The nanobody covers a surface of Veillonella ribosomal RNA large subunit methyltransferase H made up of a helix near the N-terminus, a largely hydrophobic patch where later helices meet a strand and its neighboring loops, and the aromatic C-terminal tail.

Target sequence: MKFSIYCIGKLKEPYLREGVAEFVKRLQPYGGVTITELPESKLGDKPSPSDKQKALYDEGQRLLKYCNPQAFVVLLDVYGKQMSSEELAKRISELEVQGHSEMIFFIGGAFGVSEELRQRAQWKLSISPMTFTHQMVRLVLVEQLYRACKINRNEPYHW

Starting nanobody: QVQLQESGGGLVQAGGSLRLSCAASGITGSVLFLAWYRQTPGKQRERIAIILLTGVTFYVDSVKGRFTISRDDAKNTMYLQMNSLIPEDTAVYYCNLVAVGGFILEEFWGRGTQVTVSS

The predicted pose of the binder on its target:
Amino acid sequence: MKFSIYCIGKLKEPYLREGVAEFVKRLQPYGGVTITELPESKLGDKPSPSDKQKALYDEGQRLLKYCNPQAFVVLLDVYGKQMSSEELAKRISELEVQGHSEMIFFIGGAFGVSEELRQRAQWKLSISPMTFTHQMVRLVLVEQLYRACKINRNEPYHW
Amino acid sequence: QVQLQESGGGLVQAGGSLRLSCAASGITGSVLFLAWYRQTPGKQRERIAIILLTGVTFYVDSVKGRFTISRDDAKNTMYLQMNSLIPEDTAVYYCNLVAVGGFILEEFWGRGTQVTVSS
């Protein structure tokens, strides 16, 4: 399974950048992961509701252009379903048996995601709690994907 | 419930060394990272060292080369080796743990241990 992560903005903390990079390296033997960082929309200090909606739509359209139509799409959403590491591993294995070769994960920015992107997502996966930034979500996601690969191969992973 | 207990603080002369320990108990998920913070009176708590579950470490410039974070997974214990101490290192030192369980992040703090570096 090849993993692709699409997210908004850059990692600001060096430890987050180094942590994410290490898991990206560790995922290479399992099909690899690519991370595409889209720039945040340039809005003024006090954007109107219609300015936010247009920025959101434009971001969604850019992301959908890069979506392989055959990829299985997951949205990381506060209202999504929570899943254990074992269940994530099982679901990935089932998708492989069903003939999927790519999973795409979307991490939205501060004002969310477009409705078109929500409709394209086949899973909505929750990461909580609210005390952590969307940048931490990126680190958690790559760690959990690596853990799922270890589980599916019965390989030791002691953390 | 996760509990963190720091030890190893105290009074030391400038140029000296201390080793802080943070014993963790009650962990019910994967530890994503462990960190040391410090706080001086009237200032915000500062993260000074981090160790990720991968073993990757990061330090702020003010302690880089003098402090070493490490962990012993068999004992669920994190350490901070502090060498070449200066009076500016005087602070309360806190251990911090971030755990992941089924995509749920939780953050835990110790009560702190005082380090005092005399001139």

All structures and changes in binding described here are computed, not measured. Residues are numbered sequentially along each chain, without an antibody numbering scheme. Each candidate is made from the running best, initially the starting nanobody, and compared with it; its substitutions carry forward only where stated.

## Candidate 1

G102->F and E107->R alter CDR3, where the glycine grazes target M83, S84 and S85 and the glutamate rests against target F132. The pair is predicted to destabilize the complex. No reliable binding pose emerges, so crowding by the new ring is only a guess.

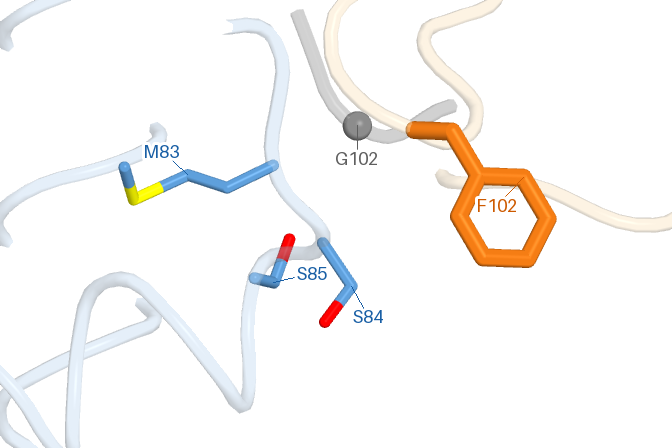
G102->F beside target M83, S84 and S85, with the old side chain gray, the new one orange and target residues blue. These views use one predicted model apiece and draw its polar contacts as dashes; a bond that most other predictions lack is treated as absent in the text.

## Candidate 2

S30->G in CDR1 removes a serine that hydrogen-bonds to target R147. F103->P in CDR3 replaces a residue nestled among target L88, L125, I127, V140, L141 and Q144, its backbone bonded to that of target S128. The result is computed to be unfavorable, and the binder cannot be placed with confidence. Proline lacks both the aromatic ring and a backbone NH, so it may undo that anchor.

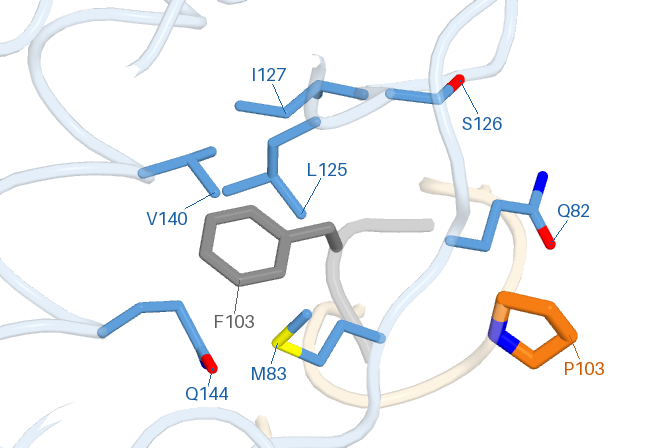
F103->P, overlaid on the earlier pose, near target L125, I127, V140 and Q144.

## Candidate 3

L52->R and F58->Y fall in CDR2, where the leucine brushes target Y15 and G19 and the phenylalanine lies against target P14 and Y15. Together they are predicted to destabilize the complex greatly. The pose is uncertain, though a long, charged arginine may be hard to accommodate so near the helix.

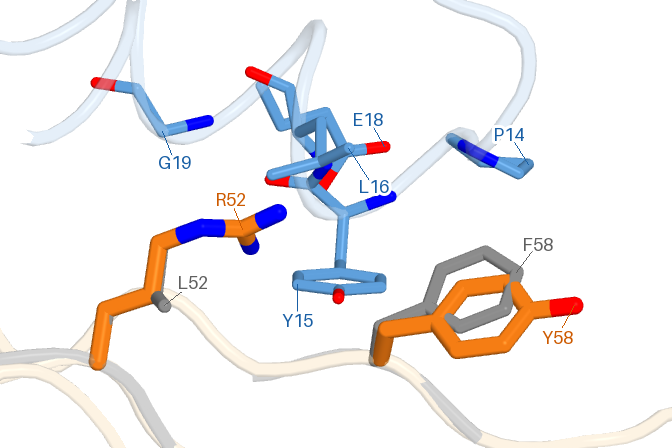
F58->Y and L52->R, overlaid on the earlier pose, near target P14, Y15 and G19.

## Candidate 4

F33->W enlarges a CDR1 ring touching target Y15 and M136, and L53->V shortens a CDR2 side chain touching target E143, Y157 and W159. E106->V changes a CDR3 residue with no lasting contact. This combination is computed to be unfavorable. Binder W33 meets target M136 and L139, binder V53 meets target F23, and binder V106 stays unengaged. Binder L32 loses target L139, perhaps displaced by the tryptophan.

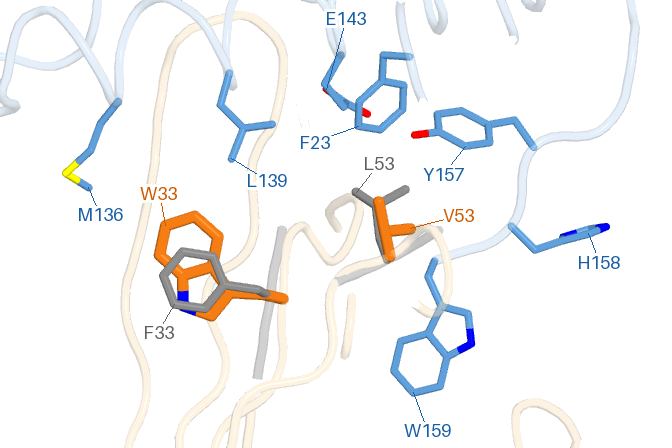
L53->V and F33->W among target F23, M136, L139 and W159.

## Candidate 5

V31->L lengthens a CDR1 residue lying against target W159. T54->E changes a CDR2 residue that contacts target E22, F23 and R26, with a backbone hydrogen bond to the last. The two are predicted to destabilize the complex. No dependable pose is found, but repulsion from target E22 is plausible.

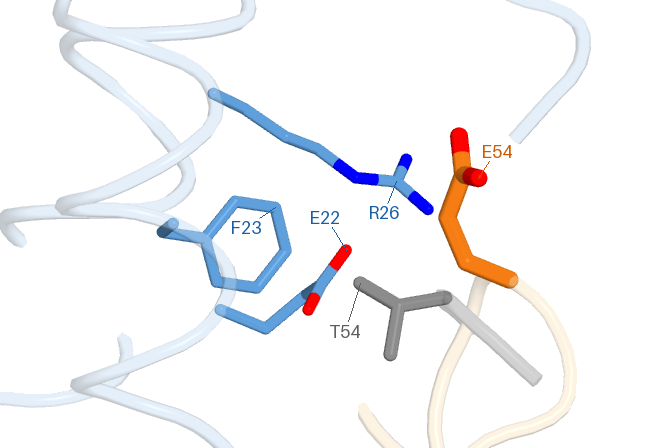
T54->E, overlaid on the earlier pose, beside target E22, F23 and R26.

## Candidate 6

L53->V is paired with F58->H in CDR2. The leucine touches target E143, Y157 and W159, and the phenylalanine target P14 and Y15. The pair is predicted to stabilize the complex, and this candidate becomes the running best. Binder V53 bridges target F23 and W159, while binder H58 keeps the old ring's partners. Binder L52 gains target L139 and binder V56 gains target E18, suggesting that the loop settles more closely. Neither substitution can be credited alone.

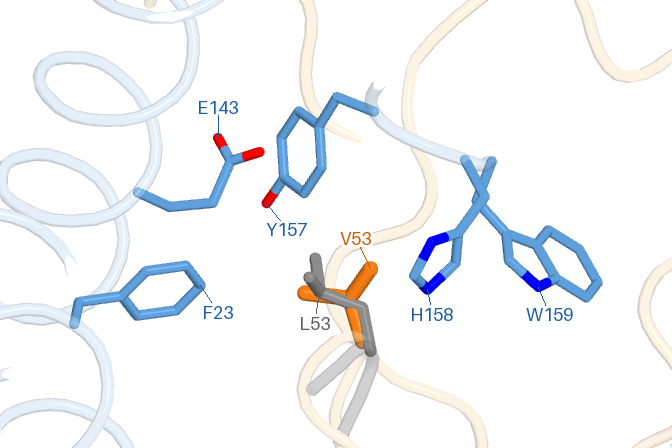
L53->V among target F23, E143, Y157 and W159.

## Candidate 7

T57->S changes a CDR2 residue that skims target E18. In CDR3, G102->L replaces a glycine whose backbone now hydrogen-bonds to target S85 and Q144, and I104->E replaces a side chain touching target Q82. The set is computed to be strongly unfavorable. With no trustworthy pose, the cause is unclear, although the loop may need glycine's small size or flexibility.

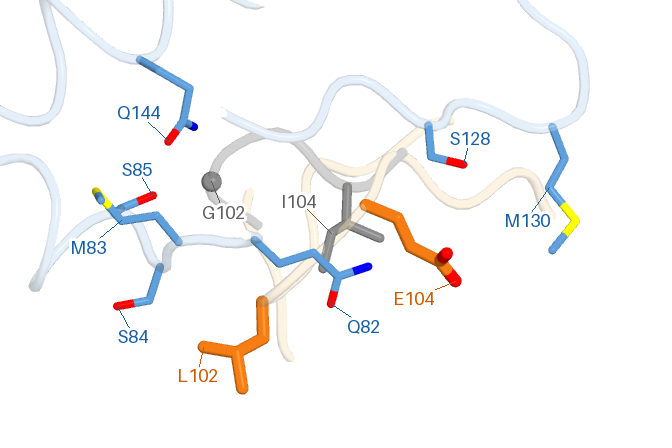
G102->L and I104->E, overlaid on the earlier pose, near target Q82, S85 and Q144.

## Candidate 8

F33->L, V56->I and V100->L span the three CDRs. The phenylalanine touches target M136, binder V56 touches target E18 and E22, and binder V100 touches target V140. The combination is computed to be favorable, and all three carry forward. Binder I56 and L100 keep those partners, while binder L33 only grazes target Y15 and M136. Binder L52 loses target L139, and binder L105 loses target F132. Larger aliphatic groups may fill space better, but the contacts do not explain the gain.

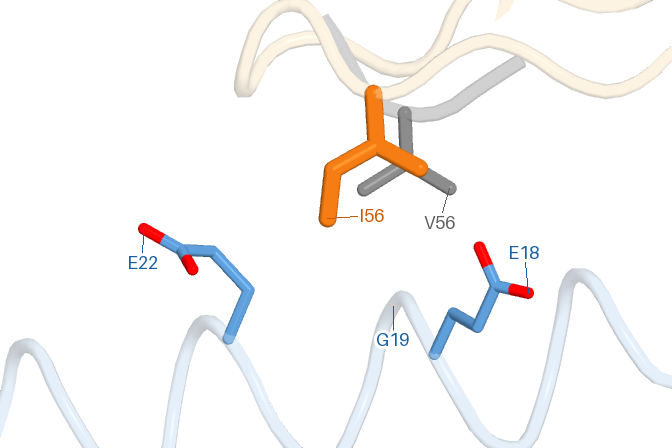
V56->I beside target E18, G19 and E22.

## Candidate 9

S30->Q extends a CDR1 residue now lightly touching target Q144, R147 and W159, and I50->F enlarges a CDR2 residue resting on target Y15. The prediction is a large destabilization of the complex. The binder has no convincing placement; either side chain might be too bulky for its site.

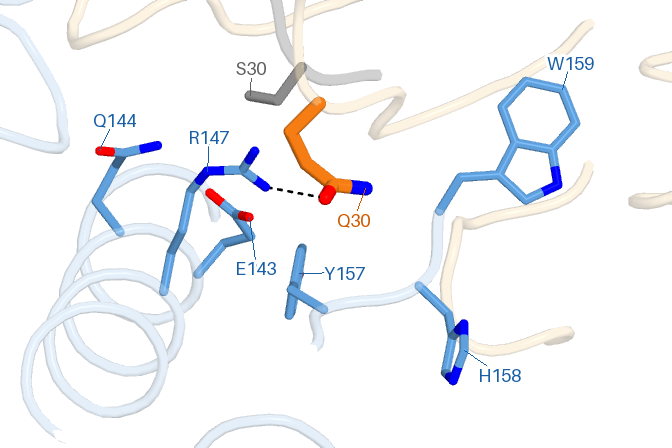
S30->Q near target Q144, R147 and W159.

## Candidate 10

T57->S and G102->F replace the threonine skimming target E18 and the glycine whose backbone bonds to target Q144. They are computed to be highly unfavorable. Binder S57 has no stable contact, and binder F102 loses the hydrogen bond, merely brushing target M83 and S84. Binder L105 gains target S128, but binder F103 loses target L88 and L125, and binder T54 loses its bond to target R26. The added ring probably unseats the neighboring anchor.

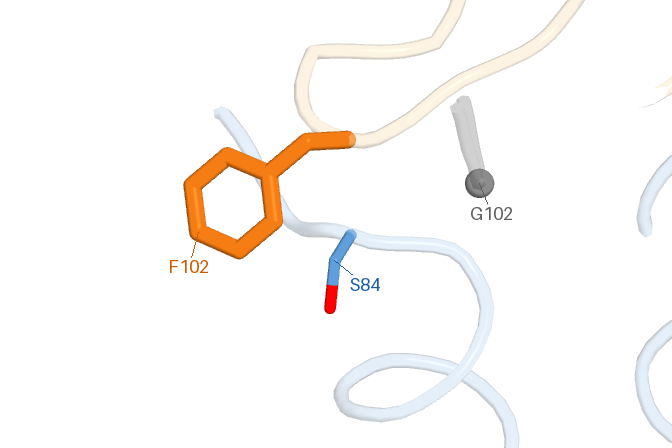
G102->F near target S84, with the old binder overlaid on the new pose.

## Candidate 11

L32->Q makes polar a CDR1 residue lying against target L139 and E143, while G102->P stiffens the backbone that bonds to target Q144. These are predicted to destabilize the complex severely. No pose is reliable, but lost hydrophobic contact and a distorted CDR3 could both contribute.

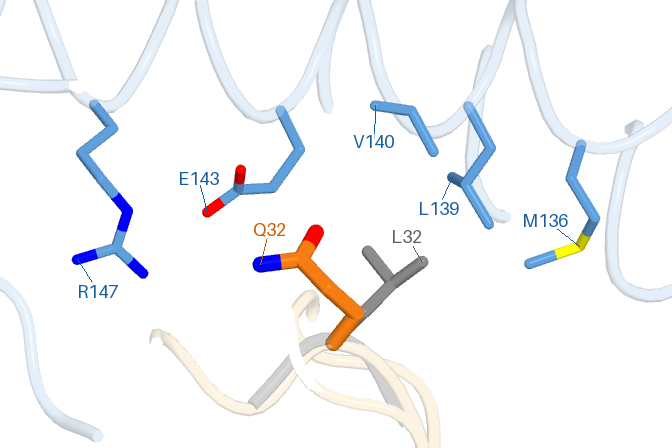
L32->Q, overlaid on the earlier pose, near target L139, V140 and E143.

## Candidate 12

V31->S changes the CDR1 valine against target W159. L105->N changes a CDR3 leucine touching target T133 and V140, with a backbone hydrogen bond to target S128. The computed effect is strongly unfavorable. The binding geometry is unresolved, though polar groups likely suit these hydrophobic contacts poorly.

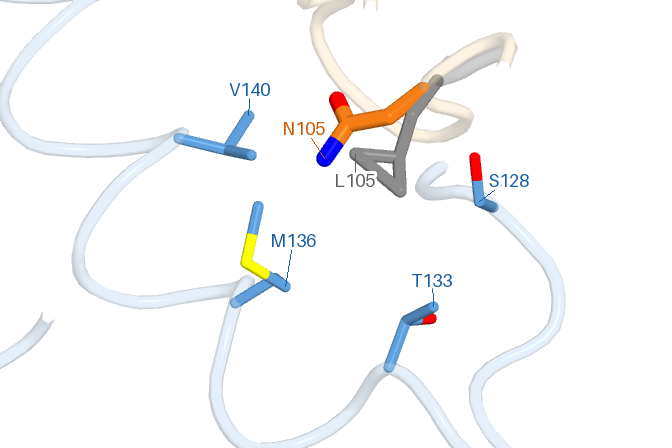
L105->N, overlaid on the earlier pose, near target S128, T133, M136 and V140.

## Candidate 13

L33->I reshapes the CDR1 leucine grazing target Y15 and M136, and I50->V trims the CDR2 isoleucine on target Y15. The pair is predicted to destabilize the complex. Binder I33 sits against target M136 and binder V50 still reaches target Y15, so the contacts offer no clear reason.

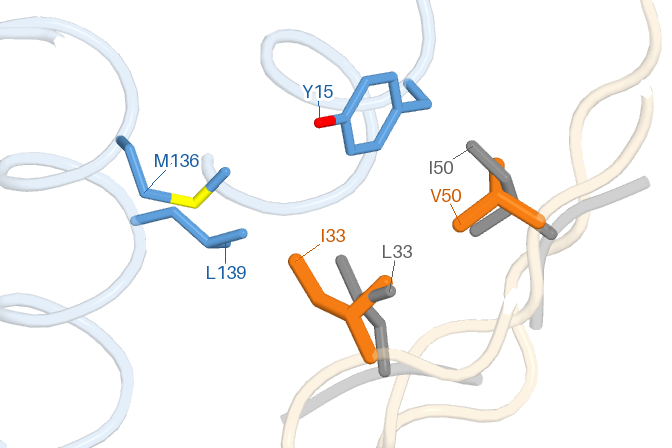
L33->I and I50->V beside target Y15, M136 and L139.

## Candidate 14

L34->Y replaces a CDR1 leucine touching target W159, and V53->Y replaces the CDR2 valine among target F23, Y157 and W159. This is computed to be unfavorable. Binder Y53 keeps those partners and adds a hydrogen bond to target Y157; binder F103 gains a backbone bond with target M83, and binder L105 regains target F132. However, binder Y34 disengages and binder T54 loses its bond to target R26, losses that may outweigh the new contacts.

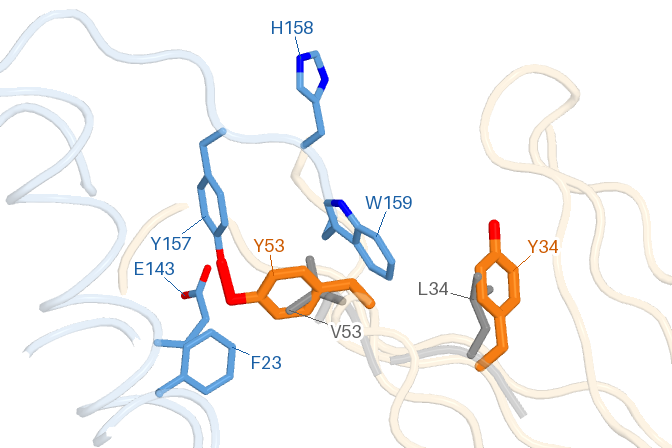
V53->Y and L34->Y near target F23, Y157 and W159.

## Candidate 15

L32->I alters the CDR1 leucine against target L139 and E143, and I104->R a CDR3 residue now touching target I127. They are predicted to destabilize the complex. Binder I32 adds target V140, binder R104 meets target Q82, and binder V98 gains target F132. Binder F103 picks up target Q82 and M83 but loses L141, hinting that it sits less deeply in the hydrophobic patch.

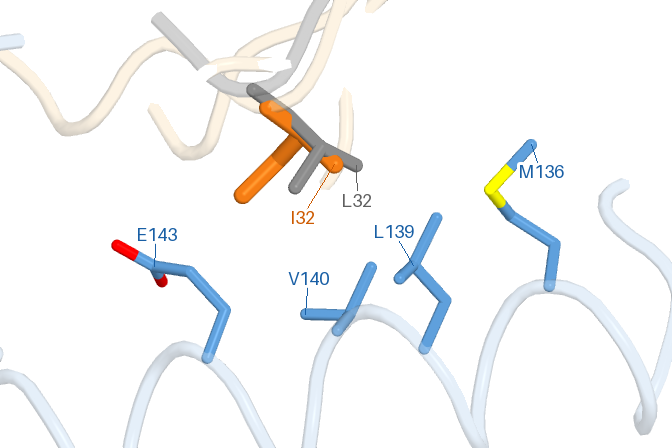
L32->I among target M136, L139, V140 and E143.

## Candidate 16

L52->I and V53->G change CDR2 neighbors, the first touching target Y15 and the second target F23, Y157 and W159. The outcome is computed to be unfavorable. Binder I52 keeps its partner and binder L105 regains target F132, but binder G53 hardly reaches even target W159. Removing the valine side chain probably leaves a gap among the aromatic rings.

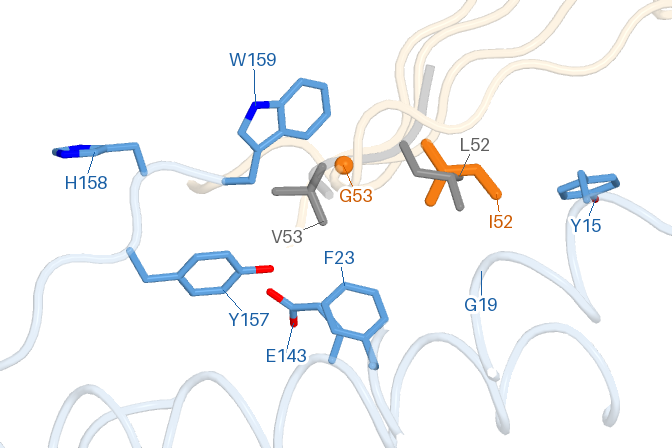
V53->G and L52->I near target Y15, F23, Y157 and W159.

## Candidate 17

V31->I adds a carbon to the CDR1 residue against target W159, and A99->T changes a CDR3 residue without a persistent contact. The pair is predicted to stabilize the complex, and both join the running best. Binder I31 stays on the tryptophan, binder T99 remains unengaged, and binder L105 regains target F132. Isoleucine may cover the ring better, or threonine may shape CDR3; these effects cannot be separated.

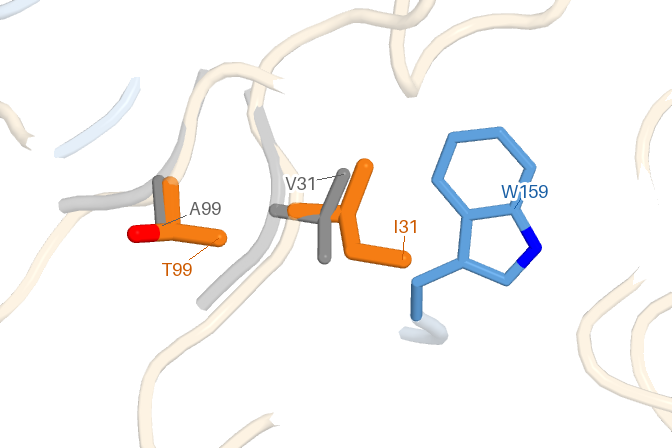
V31->I and A99->T, shown with target W159.

## Candidate 18

I31->W and G102->Y put aromatic rings in place of the isoleucine on target W159 and the glycine bonded to target Q144. This is computed to be very unfavorable. No credible pose results, and crowding at either site is possible.

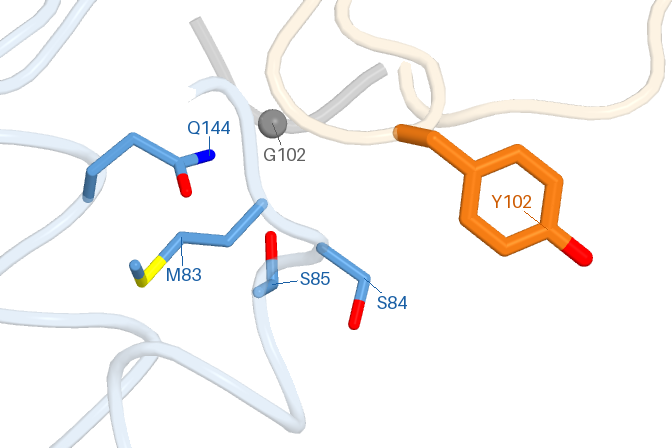
G102->Y near target M83, S84, S85 and Q144.

## What the predictions favor

The overall best is candidate 17, carrying V31->I, F33->L, L53->V, V56->I, F58->H, A99->T and V100->L. Together these are predicted to stabilize the complex greatly relative to the start, with moderate confidence in the modelled interface.

Final nanobody: QVQLQESGGGLVQAGGSLRLSCAASGITGSILLLAWYRQTPGKQRERIAIILVTGITHYVDSVKGRFTISRDDAKNTMYLQMNSLIPEDTAVYYCNLVTLGGFILEEFWGRGTQVTVSS

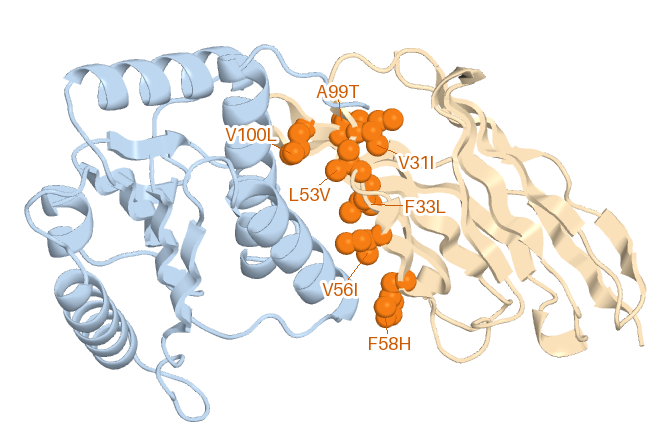
The final complex, with the target pale blue, the binder pale orange and side chains that differ from the start as orange spheres.

In CDR3, the predictions favor an aromatic anchor, binder F103, seated in the hydrophobic patch with its backbone bonded to target S128. Leucines at binder positions 100 and 105 cover target V140. Glycine is favored at binder position 102: every candidate replacing it is computed to be unfavorable, although each also carries another substitution.

Around target W159, the predictions favor medium-sized aliphatic residues, binder I31, L34 and V53, with binder L32 against target L139 nearby. Along the N-terminal helix, binder I50, L52 and H58 surround target Y15, while binder T54 and I56 meet target E22. The modelled polar links pair binder S30 with target R147, framework R47 with target E13, and framework D73 with target W159; the framework pair is untested.

Because substitutions come in groups, the cautions are inferences. The predictions argue against adding large rings at binder positions 31, 34, 50, 53 and 102, making hydrophobic contacts polar or charged, placing an acid beside target E22, and stripping away the side chains at binder positions 53 and 103.